How can a protein grip a surface that is both oily and strongly charged? The target here, a small coiled-coil domain protein from Pseudomonadota, presents helices on which phenylalanine and isoleucine lie among many acidic side chains. Burying the oily groups is favorable, but taking water away from their charged neighbors has a cost unless the binder offers something in exchange.

The target sequence is: MTDEDDVEFRAELVRLQQEHRDLDAAIAALQLSPARDLLQLQRLKKRKLQLRDRIAFIEDQITPDIIA

The starting design, an 89-residue minibinder, is: SAADSRRVRELRRVARLVEREGVSVMMPAGRAARRLIAGMSIGEVDAAMRLLDEARRAVAGRENLEFFFEFNRRFARNQRRRLARRLAQ

Backbone model:
């Protein structure tokens, strides 16, 4: 991974981590809401899991993994 | 042609594996794709970018796979920029 790629992909990682935190807050707020929000809550939880997977992928790609 | 190179054929094989197996292989597939792209000429990188864009369209609606192909296309574009700068000097 070159220095340019590292800077770019770390910026993407920060953006995804912020969106993940924002989703946590949105999910917490919806859990206090009326019952109709259950479908919306499910959708946000699914999106949160997707973000977790993307974050893990980027972390794996930018981490030097010296495998002997 | 550059589109028929060994590295481009191997990248196509990686893309087909991801399309078939899904997110479970994304990490090793991403490492393989990065290695292949890092060794490509400009002509090969151009073919790789087209291949990755085609693969992204083929998995439309499967958002984490779309993300995978877009991520690797960006890496290929960055490699192309580096190679072009070296040729201009």
């Amino acid at each position: 991974m070159t220095d340019e790629d590292d800077v770019e992909f770390r910026a993407e990682l920060v953006r995804l981590q912020q969106e993940h935190r924002d989703l946590d807050a949105a999910i917490a707020a919806l859990q206090l809401s009326p019952a109709r929000d259950l479908l919306q809550l499910q959708r946000l939880k699914k999106r949160k899991l997707q973000l977790r997977d993307r974050i893990a992928f980027i972390e794996d790609q930018i981490t030097p993994d010296i495998i002997a | 042609s550059a589109a028929d190179s060994r590295r481009v054929r191997e990248l196509r094989r990686v893309a087909r594996l991801v399309e078939r197996e899904g997110v479970s292989v994304m990490m090793p597939a991403g490492r393989a794709a990065r290695r292949l792209i890092a060794g490509m000429s400009i002509g090969e990188v151009d073919a790789a970018m087209r291949l990755l864009d085609e693969a992204r369209r083929a998995v439309a609606g499967r958002e984490n796979l779309e993300f995978f192909f877009e991520f690797n296309r960006r890496f290929a574009r960055n490699q192309r920029r580096r190679l072009a700068r070296r040729l201009a000097q």

The binder meets the target with its second and fourth helices, and each trial alters the best design so far. All structures and binding effects described here are computed, and none is measured.

What happens with Met27Asn + Phe75Val, one change in each of those helices? Predicted affinity increases, and both are carried forward. Met27 lies against the target's Ala56, Phe57 and Asp60. Asn27 keeps the latter two, and its backbone forms a hydrogen bond to the target's Gln61. Phe75 touches the target's Met1, Asp5 and Phe9, whereas valine touches only Phe9. The new bond may help, as may moving a large ring away from an acid, but neither change can be credited alone.

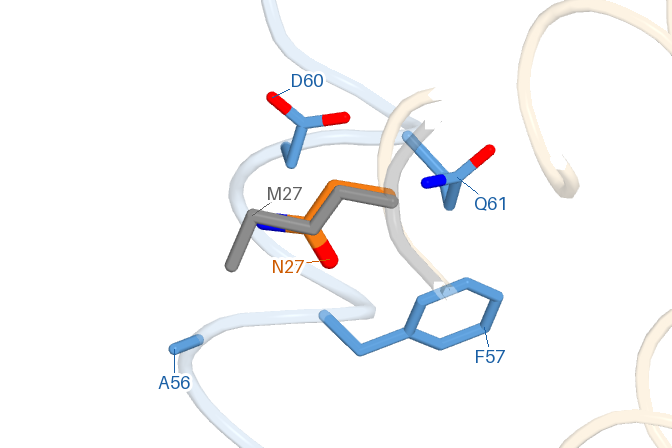
Met27Asn beside the target's Ala56, Phe57, Asp60 and Gln61, with the old side chain gray, the new one orange and target residues blue. Throughout, dashed lines are the polar contacts of just the one model drawn; some don't hold up in repeat predictions, and the text doesn't count them.

How does the design respond to Asn72His, in the fourth helix? Predicted affinity decreases. Asparagine only grazes the target's Phe57, and histidine rests against it. However, the binder loses the bond from Asn27 to the target's Gln61 and the salt bridge from Arg77 to the target's Glu8. The added ring may shift the binder enough to cost more than it gains.

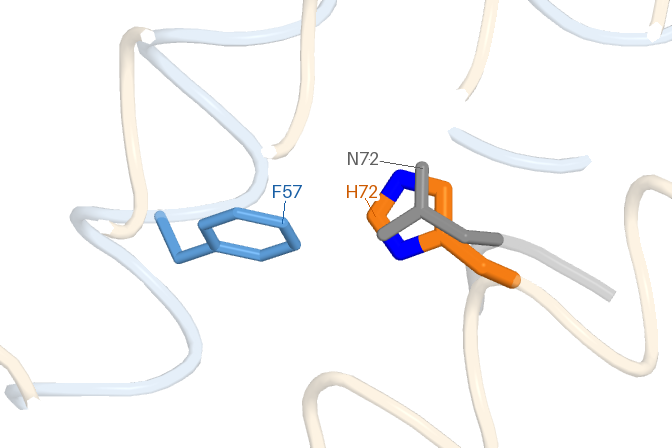
Asn72His with the target's Phe57.

What about Phe71Leu, one position earlier? The change lowers predicted affinity. Phe71 lies against the target's Phe9, Phe57, Ile58 and Gln61, and leucine no longer reaches Gln61. Elsewhere, the binder's Arg34 gains a salt bridge to the target's Asp6, while Arg82 loses its bridge to Asp5. Leucine is still hydrophobic, but it probably fills this aromatic patch less well than a broad, flat ring.

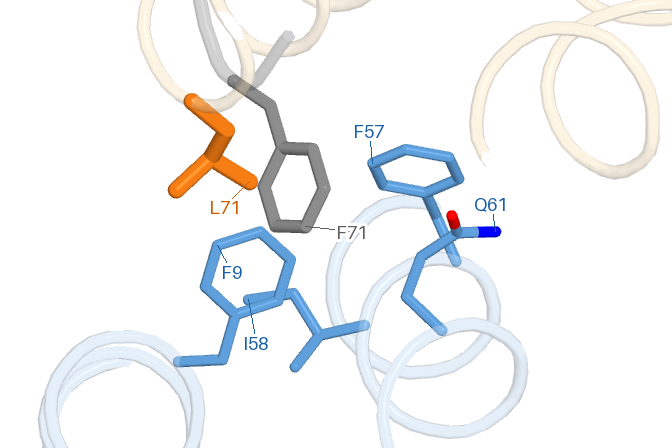
Phe71Leu among the target's Phe9, Phe57, Ile58 and Gln61.

What does Asn78Arg do, farther along the fourth helix? Predicted affinity falls. Asn78 makes hydrogen bonds to the target's Asp5 and Glu8, and arginine forms salt bridges with the same acids. Yet the neighboring Arg77 loses its own bridge to Glu8, and Asn27 loses its bond to the target's Gln61. The longer side chain may crowd the site and compete for an acid that already has a partner.

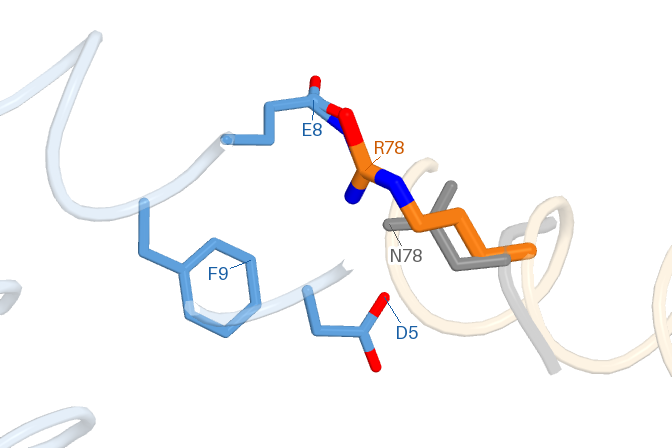
Asn78Arg near the target's Asp5, Glu8 and Phe9.

Where does Asn27Ile, in the second helix, leave the design? Predicted affinity is about the same, so asparagine stays. Isoleucine keeps contact with the target's Phe57 and Asp60 and adds Ala56. The backbones of binder residues 27 and 31 lose their bonds to the target's Gln61, while the binder's Asn64 gains one to the backbone of Gln50. These exchanges seem to balance, suggesting that position 27 can be polar or hydrophobic.

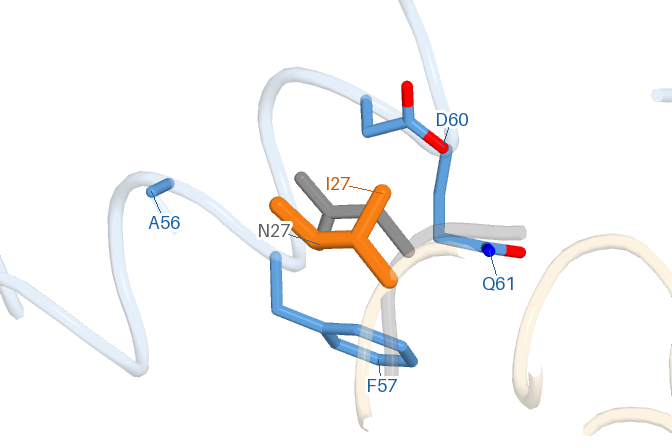
Asn27Ile with the target's Ala56, Phe57, Asp60 and Gln61.

What follows from Arg85Asn, near the binder's C-terminus? There is little change in predicted affinity, and arginine is retained. Arg85 forms a salt bridge with the target's Glu4, whereas asparagine finds no lasting partner. A charge pair at the edge of an interface often adds little, because water can satisfy both groups, and that may be the case here.

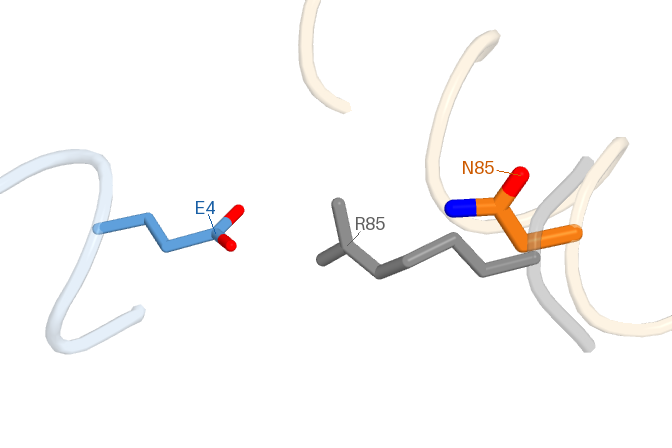
Arg85Asn and the target's Glu4.

How does Asn78His fare in the fourth helix? Predicted affinity decreases. Histidine preserves the hydrogen bonds to the target's Asp5 and Glu8 and also presses against Asp5 and Phe9, but the binder's Asn27 loses its bond to Gln61. Since arginine and histidine both keep the local partners and both disturb that distant bond, extra bulk at position 78 is a plausible shared cause.

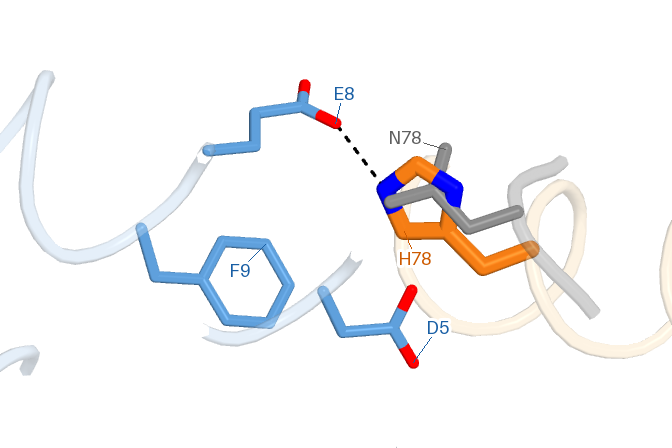
Asn78His beside the target's Asp5, Glu8 and Phe9.

What comes of Met26Thr + Arg35Tyr, both in the second helix? The pair reduces predicted affinity. Threonine touches the target's Phe57, as methionine does, and neither residue at position 35 has a stable contact with the target. Elsewhere, the binder's Glu63 loses a backbone bond to the target's Arg54, and Arg77 loses its bridge to Glu8. A shorter side chain at 26 or less positive charge near an acidic target could be responsible, but the trial cannot separate them.

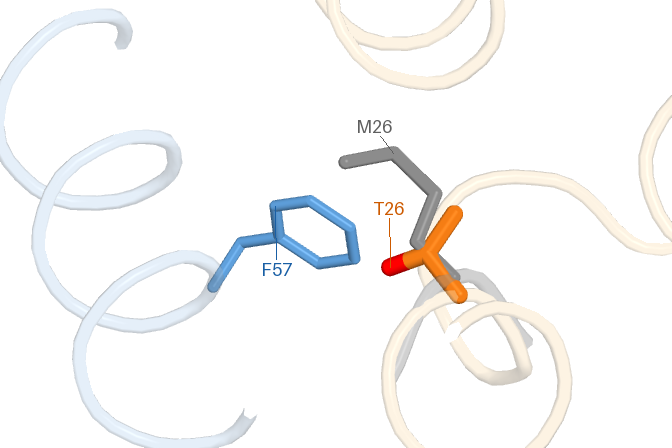
Met26Thr with the target's Phe57.

And what if the changes are Asn27Leu + Asn78His, one in each contacting helix? Predicted affinity goes down. Leucine stays against the target's Phe57 and Asp60, but the backbone bonds from binder residues 27 and 31 to Gln61 disappear. His78 now touches the target's Asp5 without bonding to it or to Glu8, and the binder's Arg77 also lets go of Glu8. Histidine is unfavorable on its own, so the decrease need not come from leucine.

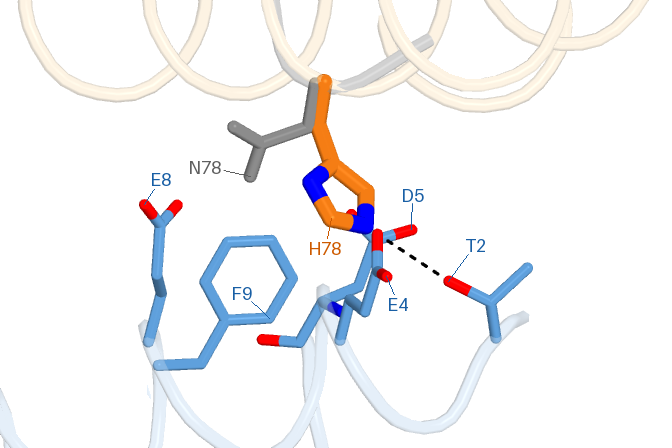
Asn78His near the target's Thr2, Glu4, Asp5, Glu8 and Phe9.

What is the effect of Arg31Glu, a charge reversal in the second helix? Predicted affinity decreases. Arg31 forms a salt bridge with the target's Asp60 and a backbone bond to Gln61, while glutamate merely brushes Gln61. The binder also loses hydrogen bonds from Asn27 and Arg34 to the target's Gln61 and from Asn64 to Arg54. Repulsion between the new acid and Asp60 probably loosens this whole region.

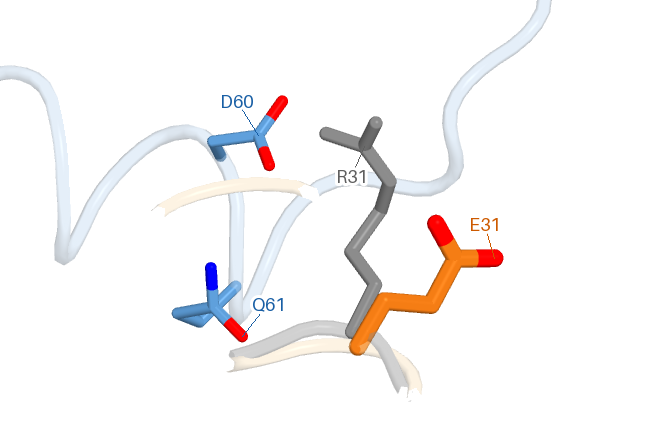
Arg31Glu with the target's Asp60 and Gln61.

How does the neighboring position respond to Gly30Tyr? Predicted affinity drops sharply. Glycine makes only slight contact with the target's Phe57 and Gln61, while tyrosine lies against both and reaches Phe9. But the binder's Arg31 loses its bridge to Asp60, and both Asn27 and Arg31 lose their bonds to Gln61. A new bridge from the binder's Arg82 to the target's Glu4 does not compensate. Glycine probably lets the second helix approach closely, and a large ring wedges it away.

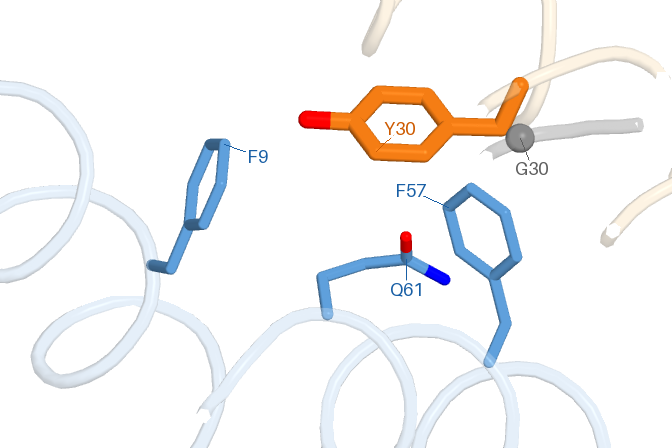
Gly30Tyr against the target's Phe9, Phe57 and Gln61.

What about Gly30Met + Arg82Val, in the second and fourth helices? There is a large decrease in predicted affinity. Beforehand, Gly30 sits close to the target's Phe57 and Gln61, and Arg82 pairs with its Asp5. Afterward, the binder cannot be placed reliably, so the new contacts are unknown. Crowding at position 30 would agree with the tyrosine result, although removing the positive charge at 82 could also contribute.

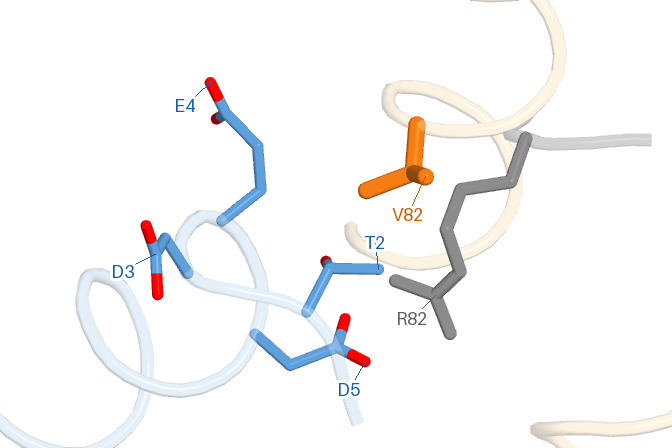
Arg82Val with the target's Thr2, Asp3, Glu4 and Asp5.

What does Asn64Arg do, near the start of the fourth helix? Predicted affinity increases, and this becomes the best design so far. Asparagine makes a hydrogen bond to the target's Arg54. Arginine instead lies against the target's Asp53 and forms a salt bridge with it, while the binder's Glu63 loses its backbone bond to Arg54. A long, positive side chain seems to suit this spot because it reaches an acid that asparagine leaves unused.

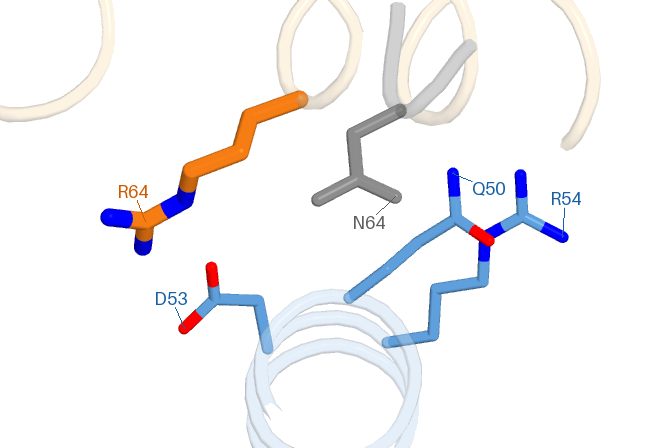
Asn64Arg near the target's Gln50, Asp53 and Arg54.

How does the design take Phe68Ala, one helical turn along? Predicted affinity rises, and alanine is carried forward. Both side chains touch the target's Phe57, and the binder's Arg64 loses its salt bridge while remaining against Asp53. These contacts do not explain the gain. One possibility is that the ring is more than the space needs, and that alanine, which favors helices, allows an easier fit.

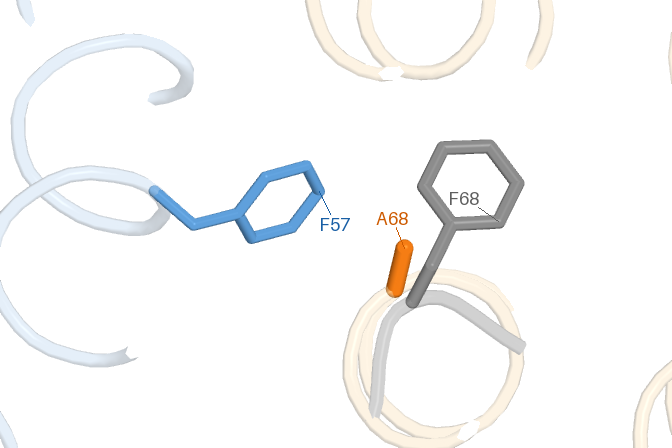
Phe68Ala with the target's Phe57.

What happens with Ala38Arg, in the second helix? Predicted affinity holds roughly steady, and alanine stays. Ala38 has no persistent contact with the target. Arginine only skims the target's Asp5, and the binder's Asn78 gains some packing against that residue. The added charge forms no salt bridge and probably remains mostly in water.

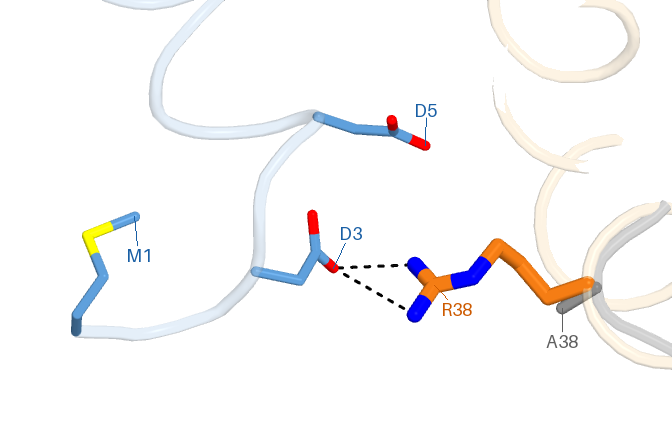
Ala38Arg near the target's Met1, Asp3 and Asp5.

How does Phe71Leu fare now that the fourth helix carries Arg64 and Ala68? Predicted affinity decreases again. Leucine keeps contact with the target's Phe9 and Phe57 but loses both Ile58 and Gln61. New contacts from the binder's Val75 to the target's Asp5 and from Arg82 to Glu4 do not make up for it. The same outcome in two settings supports the inference that this patch needs the reach of the ring.

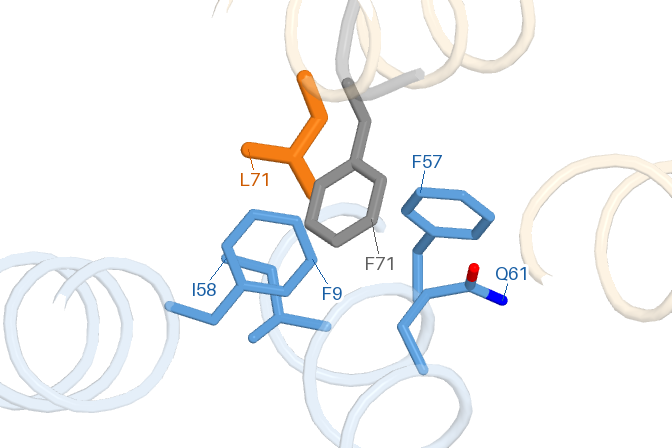
Phe71Leu with the target's Phe9, Phe57, Ile58 and Gln61.

The best design overall carries Met27Asn + Asn64Arg + Phe68Ala + Phe75Val. Its predicted affinity is far higher than that of the starting design, and its interface is modelled with confidence.

Its sequence is: SAADSRRVRELRRVARLVEREGVSVMNPAGRAARRLIAGMSIGEVDAAMRLLDEARRAVAGRERLEFAFEFNRRVARNQRRRLARRLAQ

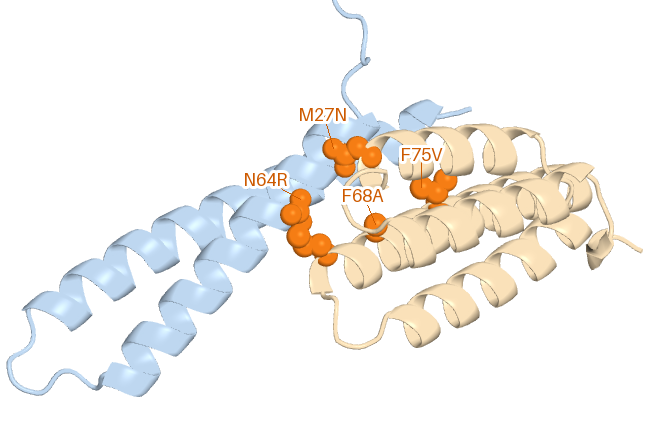
The final complex, with the target pale blue, the binder pale orange and the side chains that differ from the start shown as orange spheres.

For this target, the predictions favor a closely fitted hydrophobic center over the target's Phe9, Phe57 and Ile58. The binder's Phe71 is the best-tested part of that center and is preferred to leucine, with Phe67 and Met26 packing nearby. Around it, compact residues are favored: glycine at 30, alanine at 68 and asparagine at 72. Valine at 75 is also part of the best design, though it is never tested alone, and position 27 accepts asparagine or isoleucine.

Around the center, the predictions favor arginine at binder position 31, facing the target's Asp60, and at 64, facing Asp53, along with a small hydrogen-bonding asparagine at 78 for Asp5 and Glu8. The binder's Arg34, Arg74 and Arg82 also pair with target acids, though their separate contributions are untested, while charge at 38 or 85 matters little. The predictions argue against an acid at 31, a smaller side chain at 71 and added bulk at 30, 72 or 78, where new local contacts come at the expense of bonds elsewhere in the interface.